# Designing an antibody against a group II intron maturase-specific domain

Target, from an Alteromonas mediterranea group II intron maturase-specific domain-containing protein: MFMNSELATNDIRRAIDAAIGRYHNNPIKLGATHVDGWGDHFKKLRGVWYRLCPLDGWVKARKFEVLYGDFKKL

Starting antibody Fv: VH: EVKLEESGGGLVQPGGSMKLSCVASGFTSHKVVINWVRQSPEKGLEWVAEIRLLKKGDVTYYAESVKGRFTISSDKSKRSVYLQMNNLRAEDTGIYFCSLLEYDPEYWGQGTLVTVSS VL: QAVVTQESALTTSPGETVTLTCRSSTGANLSDYIINWVQEKPDHLFTGLIGGTSNRMPGVPARFSGSLIGDKAALTITGAQTDDEAIYFCALLGKNTWVFGGGTKLTVL

Predicted starting complex, target first:
């Protein structure tokens, strides 16, 4: 959902890109074990999948991503 | 707003072929899964086929009843998904819907009627 | 493989709370599925209501809520309205297959 619209989206995208630069320099070092078919990085902790989010770190994966993402081991 | 529009249905004889189209717009995520679902009085709602629009290439799945006869495909430049239906049978008669799954939300089109009859 | 069972019909009155249920008759673990609820109105007008067990679709009134109760998925309508008269399907969306229930016809009198 976009509110006030493309400029706000671009600012958020830039923030995400900067955070990705800090976190994605080495996602394996950050604990990533898998990548999905859309390019996102994941790990499993105590039976639960987490996605590496540039702004928030490790967040709980959506069940959609787990079911449909076709995870590949790194 | 996500919008889906199916087209291409009609009357066809057993053994014939037909291609359905689904035009999808308004979705904001790059993680998109599109399905064809059909409705008939005899079987109710029945899943038919799925396409996952992955970065490295589309991945497809089919219900056993249509495997080998139906092919789901995409044309991202036209925001379209297709269902090529070959060797059609009377039991394939129904209203065919495309459904878009954007994470948890599920969006439906209006449906297109396929009638397989002599 | 999985067979999904729903009540075939339920009757309620305006203002009442009604709960529709959805379960696997073969004992499949609901945690392996995305559970969606879809409303059908005449003429074959399908509207997604609830995705991922409990998340309302945009524009769906707050009187619709989804939950898990034991081994069942539940759709609860708190304060039913006459316009809620419809057929309600649950769907279990799995890794490589989807299974729909037979639908519950809700009558609001």
């Amino acid at each position: 959902m976009f509110m006030n619209s493309e400029l706000a989206t671009n600012d958020i995208r830039r923030a995400i890109d900067a955070a990705i630069g800090r976190y994605h320099n080495n996602p394996i070092k950050l604990g990533a074990t898998h990548v999905d078919g859309w390019g996102d990085h994941f790990k499993k902790l105590r039976g639960v999948w987490y996605r590496l989010c540039p702004l928030d770190g490790w967040v709980k994966a959506r069940k959609f991503e787990v079911l449909y993402g076709d995870f590949k081991k790194l | 707003e996500v919008k889906l529009e199916e087209s291409g249905g009609g009357l066809v004889q057993p053994g014939g072929s037909m291609k359905l189209s689904c035009v999808a717009s308004g979705f904001t995520s790059h993680k998109v899964v599109i399905n064809w679902v059909r409705q008939s009085p005899e079987k109710g709602l029945e899943w038919v086929a799925e396409i996952r629009l992955l970065k490295k290439g589309d991945v497809t799945y089919y219900a056993e009843s249509v495997k080998g006869r139906f092919t789901i495909s995409s044309d991202k430049s036209k925001r379209s998904v297709y269902l090529q239906m070959n060797n059609l049978r009377a039991e394939d008669t129904g209203i065919y819907f495309c459904s878009l799954l954007e994470y948890d939300p599920e969006y439906w089109g209006q449906g297109t009627l396929v009638t397989v009859s002599s | 493989q999985a067979v999904v069972t729903q009540e075939s019909a339920l009757t309620t009155s305006p203002g009442e709370t009604v709960t529709l249920t959805c379960r696997s008759s073969t004992g499949a673990n609901l945690s392996d599925y995305i559970i969606n609820w879809v409303q059908e109105k005449p003429d074959h007008l399908f509207t997604g209501l609830i995705g991922g067990t409990s998340n309302r679709m945009p524009g769906v009134p707050a009187r619709f809520s989804g939950s898990l109760i034991g081994d069942k998925a539940a759709l609860t309508i708190t304060g039913a309205q006459t316009d809620d008269e419809a057929i309600y399907f649950c769907a279990l969306l799995g890794k490589n297959t989807w299974v729909f229930g037979g639908g519950t016809k809700l009558t609001v009198l």

The target site combines helical residues (K63, F64, E65, L67, Y68), strand residues (D36, G39, D40, F42, R51) and loop residues (G37, W38, R62, G69, D70). Antibody residues are marked VH or VL and numbered sequentially along each chain; unmarked residues belong to the target.

Nothing here has been made or tested: all structures and outcomes are computed. Each round mutates the baseline, the best design so far.

## Round 1

How is K to R at VH position 55 predicted to fare against the baseline?

Result: About equally, so the baseline stands. Both CDR-H2 residues lie against W38 and form a backbone-to-backbone hydrogen bond with G37. Neither contact calls for a particular basic group.

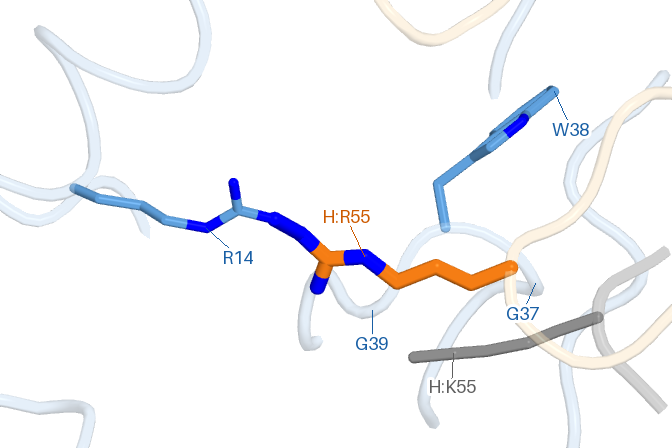
K to R at VH position 55 near G37 and W38, with the old side chain gray, the new one orange and target residues blue. Here and below, any dashes link polar atoms that lie close in one sampled model; the discussion ignores those that don't recur across predictions.

## Round 2

Is predicted binding lost with V to E at VH position 33?

Result: Yes, it declines sharply, and the mutation is dropped. The CDR-H1 valine rests against F64 and Y68, whereas the variant cannot be placed reliably. Burying a charge against these rings is probably costly.

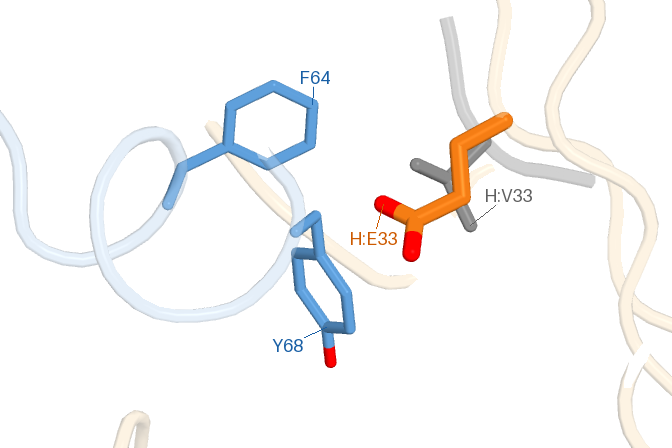
V to E at VH position 33, overlaid on the earlier pose beside F64 and Y68.

## Round 3

Does H to R at VH position 30 improve predicted recognition?

Result: Yes, and the variant becomes the baseline. The CDR-H1 histidine leans on W38. Arginine hydrogen-bonds to the W38 backbone and forms a salt bridge with D40, suggesting that a long, positive side chain suits this acidic patch. VL K95 also gains contact with L67.

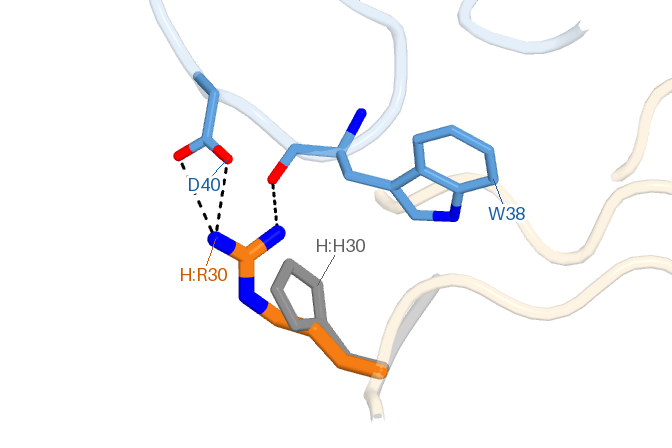
H to R at VH position 30, with W38 and D40.

## Round 4

Is a variant with D to N at VL position 32 and Y to F at VL position 33 predicted to outperform the baseline?

Result: No, it underperforms by far and is discarded. In CDR-L1, position 32 still only grazes L67, and position 33 keeps its backbone hydrogen bond to K63. The pair removes a charge and a hydroxyl, and the pose shifts, but these contacts neither explain the loss nor single out one mutation.

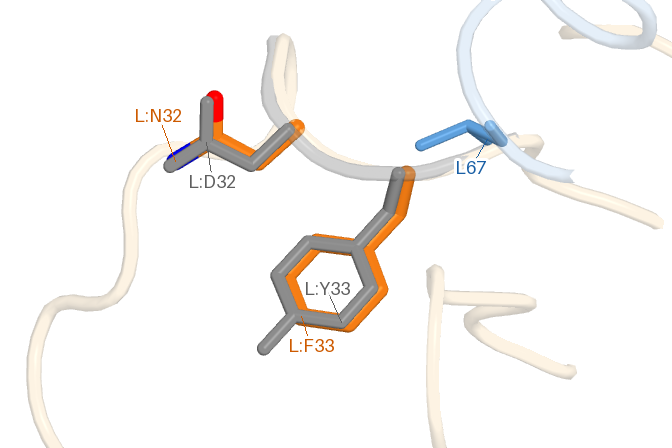
D to N at VL position 32 and Y to F at VL position 33, with L67.

## Round 5

If we swap L to A at VH position 101 and G to K at VL position 94, does the modelled hold change?

Result: Yes, it weakens greatly, so neither is kept. The CDR-H3 leucine contacts F64 and Y68, while alanine only brushes F64. In CDR-L3, lysine loses glycine's backbone hydrogen bond to Y68 and finds no lasting partner.

VH R52 and VL L93 gain contacts with Y68, but VH K31 and VL I34 lose F64, and VH L54 loses D70. Either mutation could be responsible.

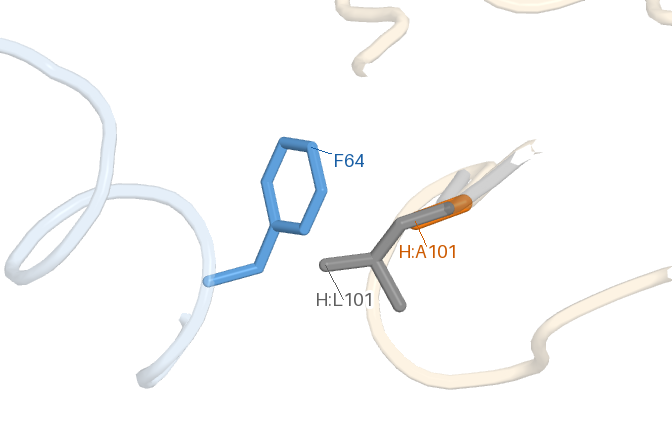
L to A at VH position 101 beside F64, with the old binder overlaid on the new pose.

## Round 6

How does G to I at VL position 94 compare with the baseline in predicted binding?

Result: It fares far worse and is set aside. The backbone hydrogen bond to Y68 again disappears. VL L93 gains contact with L67 and Y68, but VH K31 and VH L101 lose F64, and VH L54 loses D70. Since lysine also breaks the hydrogen bond, this loop probably needs glycine's small size or backbone flexibility.

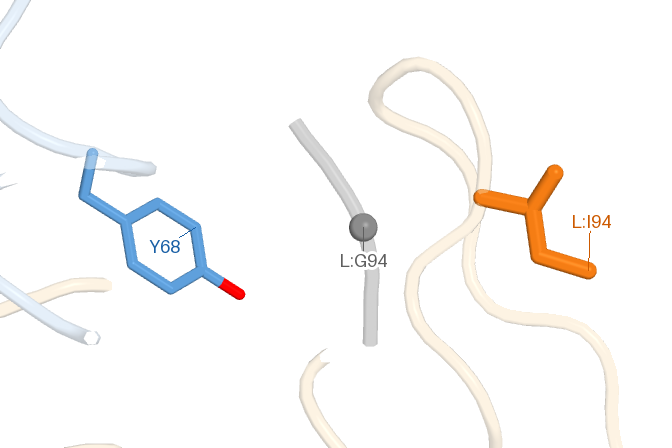
G to I at VL position 94, with Y68.

## Round 7

Is binding expected to be lost with L to E at VH position 54?

Result: Yes, it falls steeply, leaving the baseline unchanged. The CDR-H2 leucine sits against G37, W38 and D70; the glutamate variant yields no trustworthy pose. Repulsion from D70 is a plausible cause.

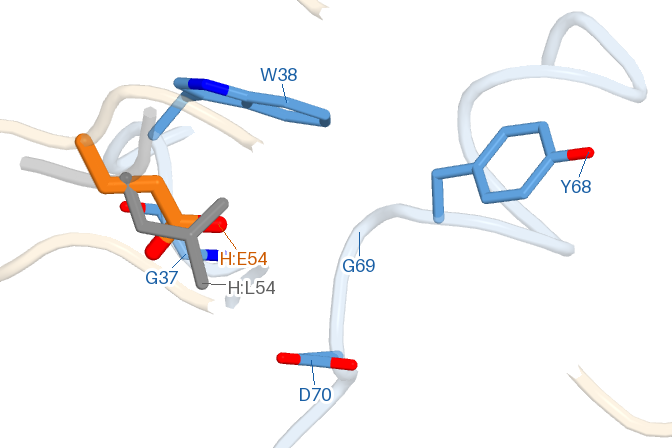
L to E at VH position 54, overlaid on the earlier pose near G37, W38, Y68 and D70.

## Round 8

Do V to L at VH position 33 and L to F at VH position 101 together improve predicted recognition?

Result: No, it worsens, and neither is retained. Both positions touch F64 and Y68 before and after. The larger side chains may crowd this shared surface, though the contacts show no clear cause and the two effects cannot be separated.

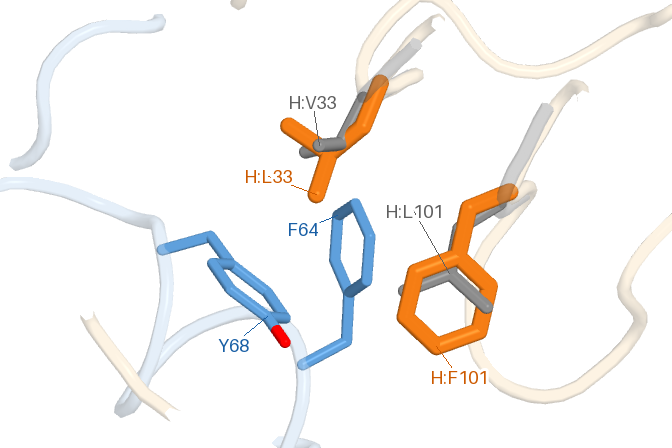
V to L at VH position 33 and L to F at VH position 101, with F64 and Y68.

## Round 9

Is the variant with K to W at VH position 31 expected to outperform the baseline?

Result: No, it falls far short and is dropped. Although near the positive R51, this CDR-H1 lysine forms salt bridges with D36, D40 and E65 and lies along W38 and F64. With tryptophan, no dependable pose emerges, probably because a bulky, neutral ring cannot satisfy the acidic cluster.

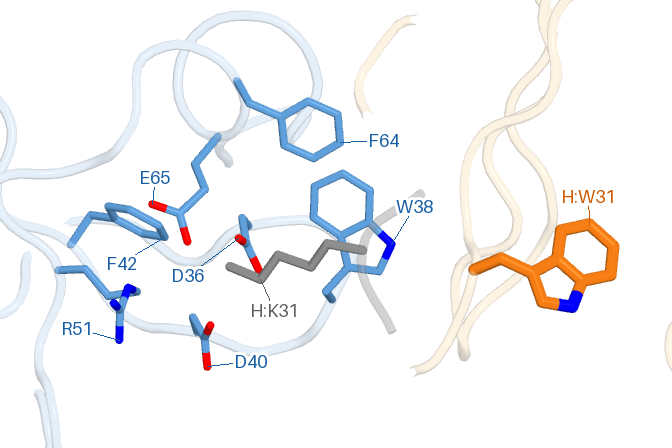
K to W at VH position 31, overlaid on the earlier pose among D36, W38, D40, F64 and E65.

## Round 10

If we swap S to G at VL position 31, does the predicted grip change?

Result: Not really, so serine stays. This CDR-L1 position keeps its backbone hydrogen bond to K63, which apparently needs no help from the serine hydroxyl.

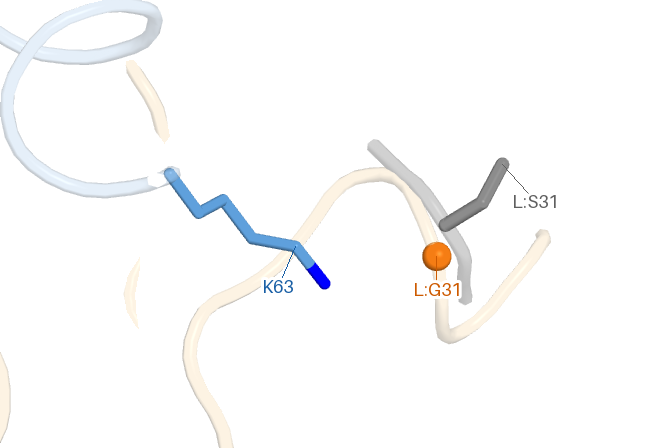
S to G at VL position 31, with K63.

## Round 11

How is L to Q at VH position 54 expected to fare against the baseline?

Result: Better, and it is carried forward. Glutamine preserves leucine's packing against G37 and W38 while hydrogen-bonding to D70 and the Y68 backbone. VH R30 adds a backbone hydrogen bond to W38, and VH V59 reaches D70.

Glutamine resembles the glutamate of round 7 in shape, but is neutral and can donate hydrogen bonds, which likely explains their opposite outcomes.

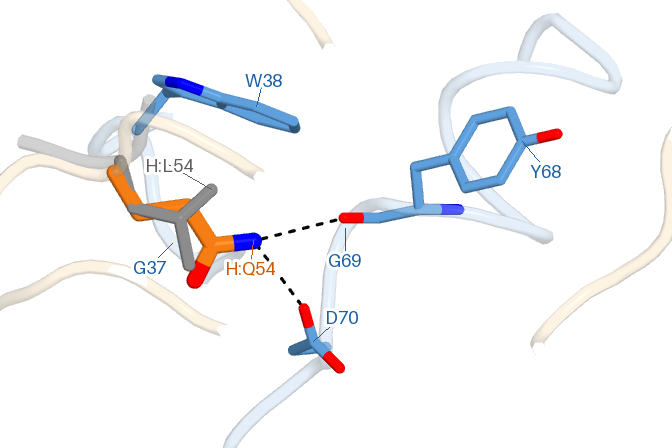
L to Q at VH position 54, with G37, W38, Y68 and D70.

## Round 12

Is modelled binding lost with S to N at VL position 31?

Result: No, it is preserved at about the same level, and the baseline stands. As with glycine, the backbone hydrogen bond to K63 survives, suggesting that the side chain matters little.

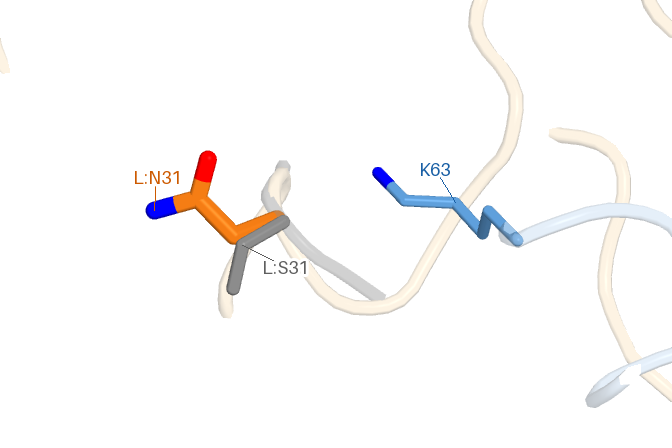
S to N at VL position 31, with K63.

## Round 13

Does Y to E at VH position 103 confer better predicted recognition?

Result: No, it is essentially unaffected, and tyrosine remains. The CDR-H3 tyrosine contacts R62, F64 and E65, hydrogen-bonding to the last. Glutamate still touches F64 and forms a salt bridge with R62, but brings a negative charge near E65. Gain and cost may cancel.

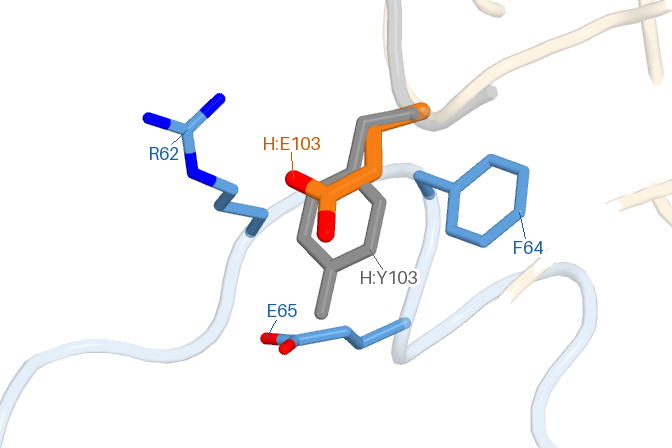
Y to E at VH position 103, with R62, F64 and E65.

## Round 14

Is a variant with K to I at VH position 55 and E to L at VH position 106 predicted to outperform the baseline?

Result: Yes, it does, and both mutations join the baseline. Isoleucine retains lysine's backbone hydrogen bond with G37 and its contact with W38, whose ring may suit a nonpolar neighbor. Position 106, in CDR-H3, has no sustained target contact either way. VL L93 gains a backbone hydrogen bond to Y68. Neither mutation can be credited alone.

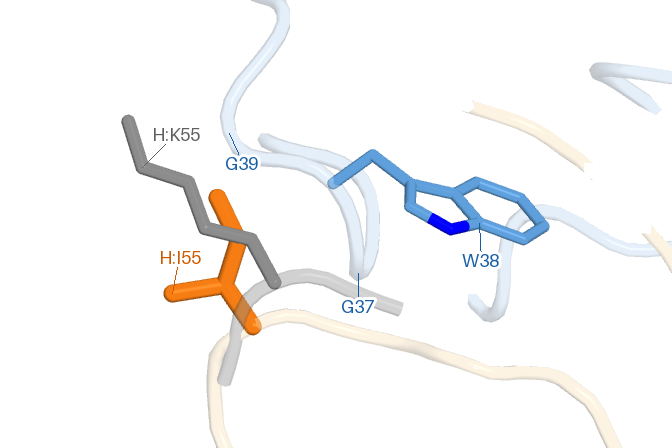
K to I at VH position 55 near G37 and W38, with the old binder overlaid on the new pose.

## Round 15

If we swap G to T at VH position 57, is the antibody expected to hold on differently?

Result: Not appreciably, so glycine stays. Neither residue consistently touches the target from this CDR-H2 position, which fits the lack of effect.

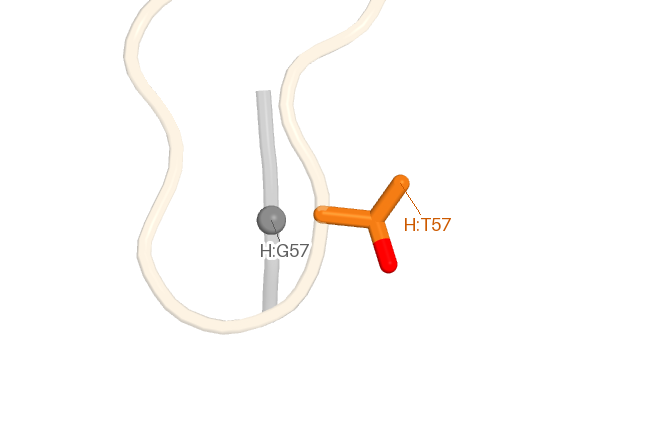
G to T at VH position 57, with no target residue close enough to draw.

## The final design

The best design comes from round 14: VH: EVKLEESGGGLVQPGGSMKLSCVASGFTSRKVVINWVRQSPEKGLEWVAEIRLQIKGDVTYYAESVKGRFTISSDKSKRSVYLQMNNLRAEDTGIYFCSLLEYDPLYWGQGTLVTVSS VL: QAVVTQESALTTSPGETVTLTCRSSTGANLSDYIINWVQEKPDHLFTGLIGGTSNRMPGVPARFSGSLIGDKAALTITGAQTDDEAIYFCALLGKNTWVFGGGTKLTVL

It carries four VH mutations: H to R at position 30, L to Q at position 54, K to I at position 55 and E to L at position 106. Its predicted binding is far better than that of the starting antibody, with moderate confidence in the modelled interface.

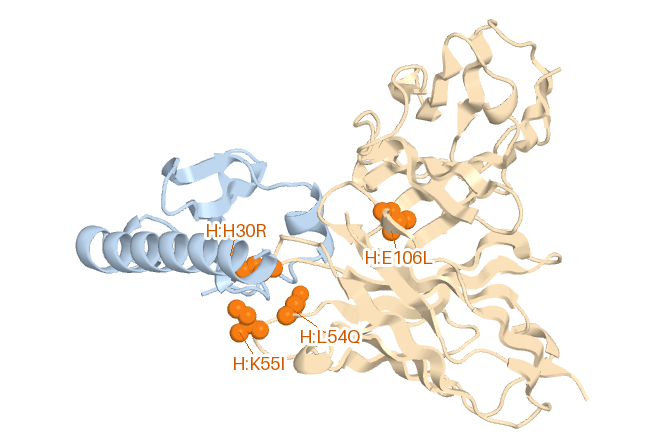
The final complex, with the target pale blue, the binder pale orange and the mutated side chains as orange spheres.

## What the target wants

The predictions favor positive side chains at the acidic patch: VH K31 facing D36, D40 and E65, and VH R30 reaching D40. Against F64 and Y68, they favor the modest hydrophobic pair VH V33 and VH L101. Beside D70, they prefer a neutral hydrogen-bond donor, VH Q54, and at VL position 94 they prefer glycine, whose backbone bonds to Y68. VH I55 and VH L106 are favored as a pair, while VL position 31 and VH positions 57 and 103 tolerate the substitutions tried.

The predictions argue against glutamate at VH positions 33 and 54, tryptophan at VH position 31, bulk at VL position 94, enlarging VH positions 33 and 101 together, and combining VL N32 with VL F33.